Mutating a minibinder against a bacterial RNA ligase domain-containing protein

Our target is a bacterial RNA ligase domain-containing protein, possibly a single domain of it: MDHKDYQKINTIYKRDQKTNKLLIGDWSLPEFEYLKDCKWRAEEKIDGTNIQIRFNGQSVEIGGRTVNANIPTFLLNKLQEIFTAAKLQSCFPPESEEKSKLYYTNVILYGEGYGAKIQKGGDRYIKNDINFILFDVRIDRWWLKRDAVEQIASALGIKVVPVIGYMSIPEAEEYVRNGFISQIAEDLTFEAEGLVLKTDLGLLDRSGQRIITKIKTRDFQNLNN

We start from this 63-residue minibinder: MSRSRRILSLRSARRAINSYEELLRTKGDGISYEEEREHRRKLSQFFDGPVVDSNIRYLKRRR

A model of the two together, with the target as the first chain:
């Protein structure tokens, strides 16, 4: 199984196949129910396009959700301006003292390309412009912890998805049900897409994959009023 | 924390990966519980966990 894609993230509850509505209380995975009262780090979910910045120690490759995904030229140009080989070499130096001899390295920065023309309403994030926001990093076959992801974003001068808070799944559901304003949008009235929840302890499922879930604001808007 | 210390921290993360992968490659089934636990402890300072795919199954069993 060749998975360079970001891991699949299920919603907290299953969806009705006919109506596409969230089936409240019908947990998508048993670990969500088992861990519902644990402390989860809630990150703002950004509505854009999935981007991968791949660095092998010498060169930079930019891709979308998959290796064959199309990236609009205006977004690709912006990303190439931000992510140069020199910047990434400074941030991820080789382990060896011999600078011209690089050991096998596979660094991937995962983020969202967002803003005007990326998704419907994307101009509310950034009027007439686009940007990249980081949410995860892997080095070789390992996912970095949040504090290291933040250090990388700072070193590169890029944004990282905001931490909205630390909460249980029921608290996150209520938070999303009430709606909240995007912490990164220029439009100060723009409601956030939702939350991505990661366990604070970095727990893994039985297959060794990180336990991550999401809650979308849209899924709860039909339940209001 | 200074910039140079942050850079050194990332070098330490890379060394932890390399050390563990070398252990897996050289010892296979001969890895002691103490060795495995110590390497996992070092890795947990920097990483949430491994990427799950068919090419990284050695984290679950020896090849």
């Amino acid at each position: 199984m060749d998975h360079k894609d970001y891991q699949k993230i299920n919603t907290i509850y299953k969806r009705d196949q006919k109506t596409n509505k969230l089936l409240i209380g019908d947990w998508s995975l048993p670990e969500f129910e088992y861990l519902k009262d644990c402390k989860w780090r809630a990150e703002e979910k950004i509505d854009g396009t999935n981007i991968q910045i791949r660095f092998n120690g010498q060169s930079v490759e930019i891709g979308g959700r998959t290796v064959n995904a199309n990236i609009p030229t205006f977004l690709l140009n912006k990303l190439q301006e931000i992510f140069t080989a020199a910047k990434l070499q400074s941030c991820f130096p080789p382990e060896s003292e011999e600078k011209s001899k690089l050991y096998y390295t596979n660094v991937i920065l995962y983020g969202e390309g967002y803003g005007a023309k990326i998704q419907k309403g994307g101009d509310r994030y950034i009027k007439n412009d686009i940007n990249f926001i980081l949410f995860d990093v892997r080095i070789d076959r390992w996912w970095l912890k949040r504090d290291a992801v933040e250090q990388i974003a700072s070193a590169l001068g890029i944004k990282v998805v905001p931490v909205i808070g630390y909460m249980s799944i029921p608290e996150a559901e209520e938070y999303v049900r009430n709606g909240f304003i995007s912490q990164i949008a220029e439009d100060l009235t723009f409601e956030a897409e939702g939350l991505v929840l990661k366990t604070d302890l970095g727990l893994l499922d039985r297959s060794g994959q990180r336990i991550i879930t999401k809650i979308k604001t849209r899924d709860f808007q039909n339940l209001n009023n | 924390m200074s910039r140079s210390r942050r850079i050194l921290s990332l070098r330490s993360a890379r060394r932890a990966i390399n050390s563990y992968e070398e252990l897996l490659r050289t010892k296979g089934d001969g890895i002691s519980y103490e060795e495995e636990r110590e390497h996992r402890r070092k890795l947990s300072q920097f990483f949430d966990g491994p990427v799950v795919d068919s090419n990284i199954r050695y984290l679950k069993r020896r090849r």

The site centres on the target loop from Arg141 to Lys145, which includes Trp142 and Trp143. Flanking it are the region from Cys91 to Glu95, a helix carrying Gln151 and Ile152, and a loop around Gly202. All three binder helices touch the target, and every residue we meet numbered above 63 is the target's. The structures and binding effects here are computed predictions, not measurements.

1. We begin with L8F, in the binder's first helix, which is predicted to improve binding. Leu8 has no stable contact, whereas Phe8 rests against the target's Leu144, Ala148, Gln151 and Ile152. The larger ring probably helps by reaching this mostly nonpolar patch, although some contacts further along the helix disappear. This design becomes the running best.

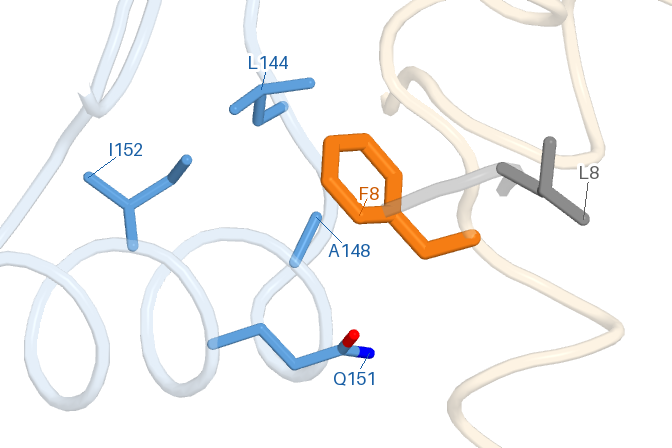
L8F beside Leu144, Ala148, Gln151 and Ile152, with the old binder overlaid on the new pose, the old side chain gray, the new one orange and target residues blue. In every panel, a dashed line is a polar contact in that particular model; a bond that most other predictions lack is treated as absent in the text.

2. Next comes G49P, at the start of the third helix, and it ranks lower. Gly49 has no steady contact in the running best, yet with proline the binder cannot be placed reliably. Proline may forbid a backbone shape that glycine allows. We keep glycine.

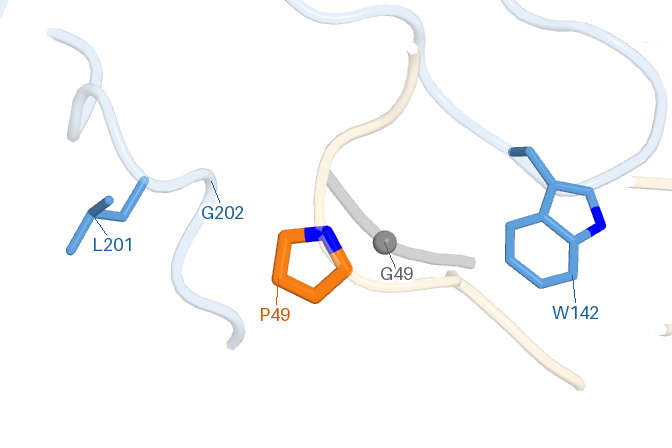
G49P with the target's Trp142, Leu201 and Gly202.

3. With S44V, in the second helix, predicted affinity is lower. Both serine and valine only graze the target's Lys145, and the binder's Pro50 even gains a contact with Leu204. The contacts do not explain the drop, and Ser44 stays.

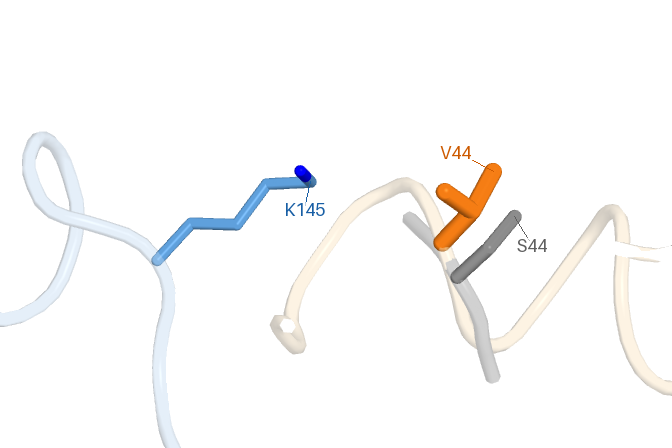
S44V next to the target's Lys145.

4. D48S, in the loop before the third helix, is predicted to bind far more tightly. Asp48 lies against the target's Lys145 and shares a backbone hydrogen bond with Trp143, while Ser48 merely brushes Lys145, Leu201 and Gly202. But the binder moves: Pro50 settles onto Gly202 and Leu204, and Ile17 meets Ile139, though Tyr20 leaves Trp142. The small, neutral side chain may permit a better overall fit. The running best now carries L8F and D48S.

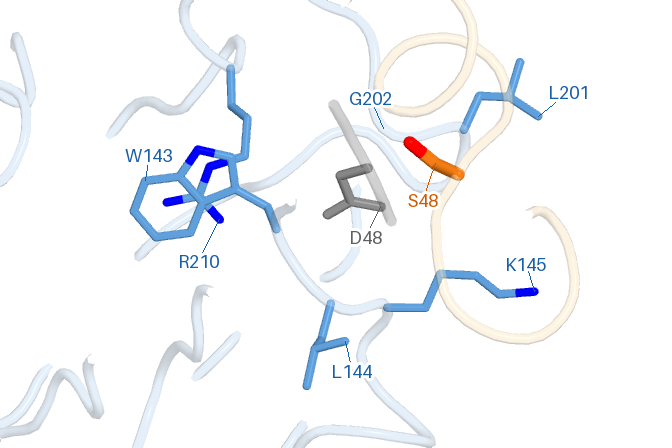
D48S among the target's Trp143, Leu144, Lys145, Leu201, Gly202 and Arg210.

5. P50E, early in the third helix, is predicted to impair binding. Proline covers the target's Gly202, Leu203 and Leu204, while glutamate trades Leu204 for Leu201. A compact ring plausibly suits this nonpolar loop better than a flexible polar chain. New hydrogen bonds from the first helix apparently cannot compensate, so Pro50 remains.

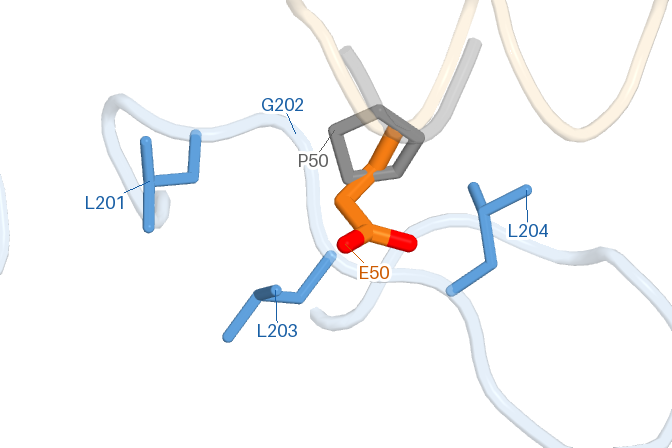
P50E along the target loop from Leu201 to Leu204.

6. Back in the first helix, L10Y ranks lower. Leu10 nestles among the target's Cys91, Phe92 and Ile152, whereas tyrosine meets Phe92, Pro93, Val107 and Ile139. The binder shifts, Arg14 loses its hydrogen bond to the Pro93 backbone, and Pro50 leaves Gly202 and Leu203. The ring may be too bulky for the previous fit, and we keep leucine.

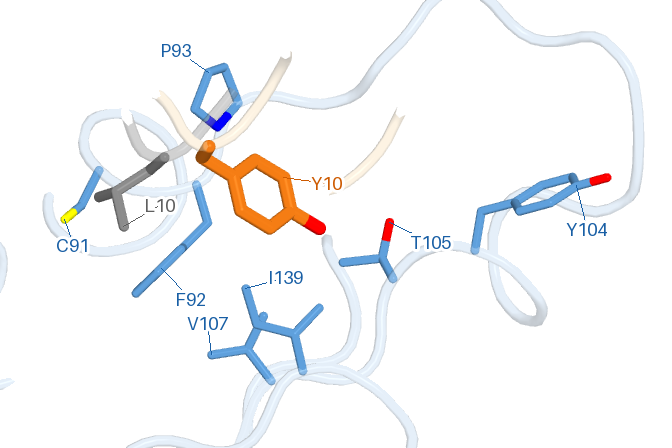
L10Y with target residues including Cys91, Phe92, Pro93, Val107 and Ile139.

7. This step tries F46Q, at the end of the second helix, and predicted affinity is far lower. Phe46 makes a backbone hydrogen bond with the target's Lys145, but with glutamine no dependable pose emerges. Glutamine has the same backbone groups, so the ring may matter by holding this part of the binder in shape. Phe46 stays.

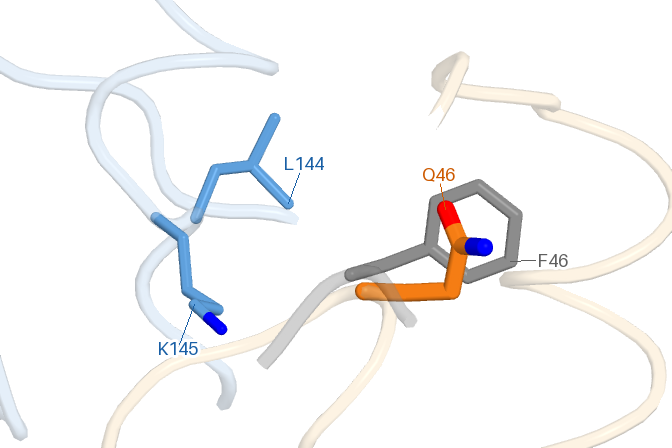
F46Q near the target's Leu144 and Lys145.

8. Y58F, in the third helix, is predicted to bind much more weakly. Tyr58 leans on the target's Arg141, while phenylalanine finds no lasting partner. The pose changes, separating the binder's Asn18 from Glu95 and its Pro50 from Gly202 and Leu203. Only a hydroxyl has gone, which suggests that it helps position the ring. We retain tyrosine.

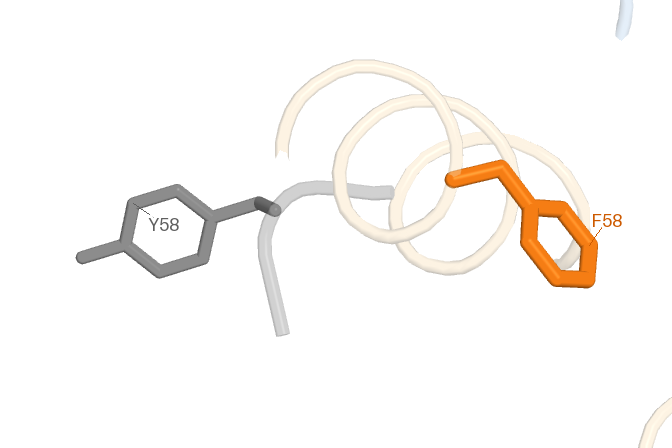
Y58F, with the old binder overlaid on the new pose and no target residue near enough to draw.

9. In the same helix, N55V is predicted to bind worse. Asn55 touches the target's Arg141 and Trp142 and hydrogen-bonds to the Arg141 backbone. Valine, whose side chain cannot hydrogen-bond, keeps only Trp142. The losses seem to outweigh gains elsewhere, including a salt bridge from the binder's Arg14 to Asp140, and the mutation is dropped.

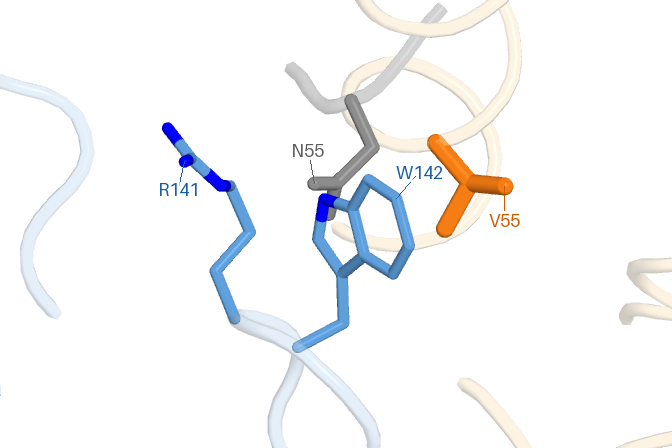
N55V beside the target's Arg141 and Trp142.

10. We return to the first helix with L10F, and predicted affinity is lower. Like tyrosine, phenylalanine gives up the target's Cys91 and Ile152 and reaches Pro93, Val107 and Ile139, here also Thr105. Again the binder moves, and Pro50 comes off its target loop. The shared pattern points to aromatic bulk as the likely problem. Leu10 remains.

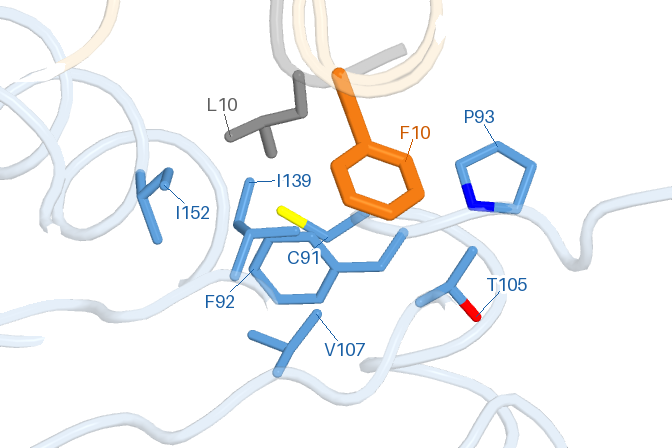
L10F among the target's Cys91, Phe92, Pro93, Thr105, Val107, Ile139 and Ile152.

11. N18D, further along that helix, ranks far lower. Asn18 hydrogen-bonds to the target's Glu95, whereas aspartate bonds to Tyr103 in an altered pose that costs Arg14 and Pro50 some of their contacts. Replacing a hydrogen-bond donor with a negative charge beside glutamate probably causes repulsion. We keep asparagine.

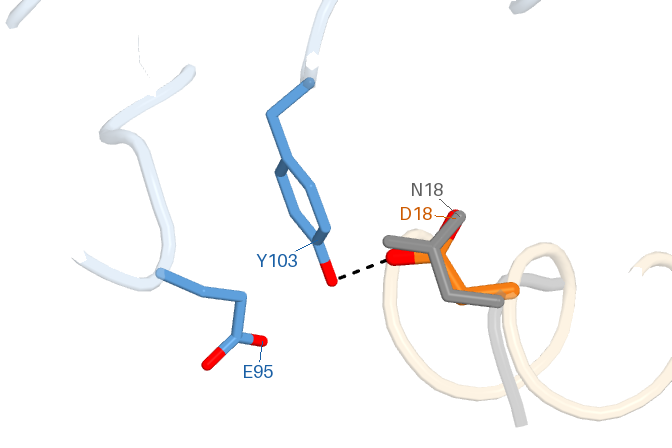
N18D with the target's Glu95 and Tyr103.

12. E22K, also in the first helix, leaves predicted affinity about the same. Neither side chain engages the target steadily, which may be why reversing the charge matters little, even though the binder's Asn18 loses its bond to Glu95. The running best is unchanged.

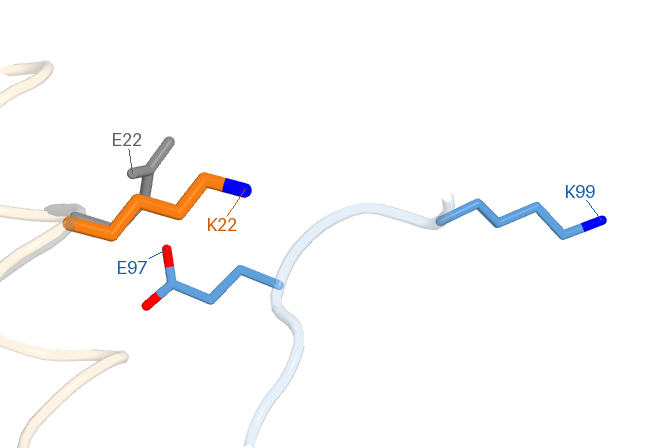
E22K with the target's Glu97 and Lys99.

13. S44D, in the second helix, is predicted to impair binding severely. In the running best, Ser44 hydrogen-bonds through its backbone to the target's Lys145. Aspartate might look like a partner for lysine, yet the binder's placement becomes uncertain. Since valine also ranked lower, on an earlier design, this position may favor a small, neutral, polar residue. Serine stays.

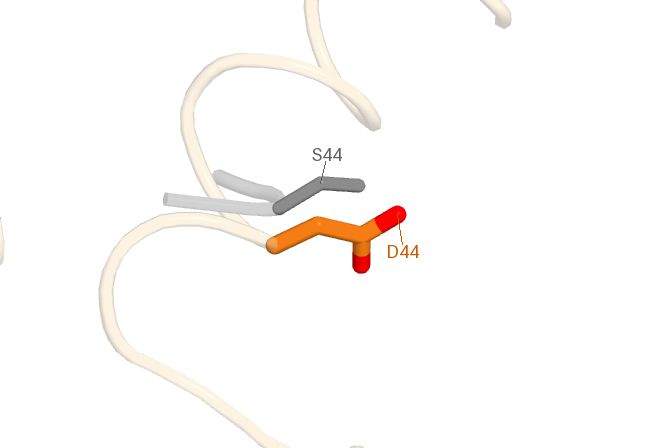
S44D, with no target residue close enough to appear.

14. With R15S, in the first helix, the ranking is essentially unchanged. Arg15 only skims the target's Glu95, while serine hydrogen-bonds to it. Perhaps the new bond just offsets the loss of a positive charge near glutamate. We do not carry it forward.

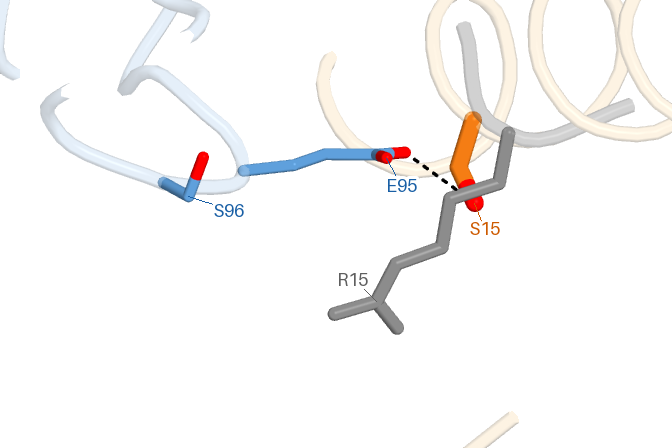
R15S near the target's Glu95 and Ser96.

15. I56Y, in the third helix, is predicted to bind far worse. Ile56 lightly touches the target's Trp142, and tyrosine holds no stable contact. The binder repositions, gaining some contacts but parting Asn18 from Glu95 and Pro50 from Gly202 and Leu203. The larger side chain may disturb how this helix sits, so we keep isoleucine.

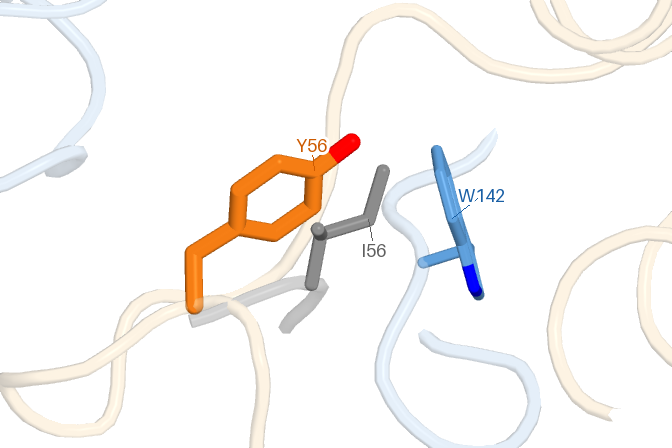
I56Y by the target's Trp142, with the old binder overlaid on the new pose.

16. For P50Q, in that same helix, predicted affinity is much lower. Glutamine keeps the target's Gly202 and Leu203 but, like glutamate, misses Leu204. Charge alone therefore seems an unlikely explanation, and proline's shape and rigidity a better one. The contacts do not say why this drop is larger. Pro50 stays.

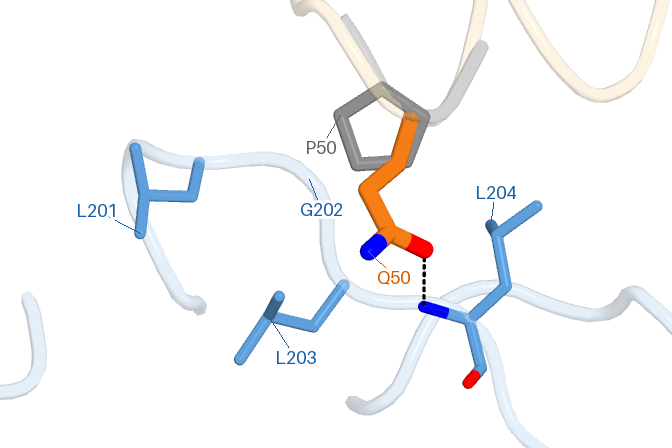
P50Q with the target's Leu201, Gly202, Leu203 and Leu204.

17. N55D, also in the third helix, is predicted to bind far more weakly. Aspartate keeps none of asparagine's contacts with the target's Arg141 and Trp142, and the pose shifts. Like valine, a charged aspartate cannot donate a side-chain hydrogen bond, which suggests that the amide matters here. We set this mutation aside.

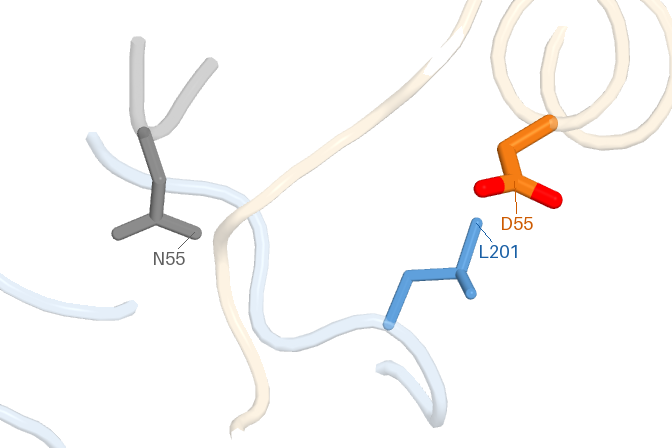
N55D with the target's Leu201, the old binder overlaid on the new pose.

The best design overall combines L8F and D48S, ranks far higher than the start and has a confidently predicted interface: MSRSRRIFSLRSARRAINSYEELLRTKGDGISYEEEREHRRKLSQFFSGPVVDSNIRYLKRRR

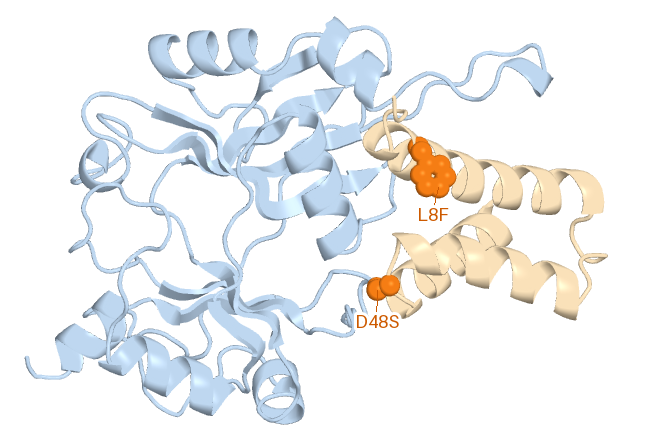
The whole final complex, with the target pale blue, the binder pale orange and the side chains from L8F and D48S as orange spheres.

So what does this target want? Along the binder's first helix, the predictions favor a medium-sized aliphatic residue, Leu10, against Cys91, Phe92 and Ile152, and a neutral amide, Asn18, facing Glu95. Along the third, they favor rigid Pro50 on the loop from Gly202 to Leu204, an amide at Asn55 bonding to the Arg141 backbone, and Tyr58 with its hydroxyl. The binder's Arg14, Ile17, Leu43, Phe47 and Val51 also support the modelled interface, mostly around Trp142, though no step tests them.

Around the connecting loop, the predictions favor aromatic Phe46 and small residues at Ser44, Ser48 and Gly49. Phe8 improves predicted binding when introduced, but has no steady contact in the final pose, so its role there is uncertain. Binder positions 15 and 22 each tolerate the one mutation tried.

The predictions disfavor aromatic rings at binder position 10, tyrosine at 56, aspartate at 18, 44, 48 or 55, and long polar side chains at 50. Many of these changes cost contacts far from the mutation, so judge each new contact by what happens to the rest of the interface.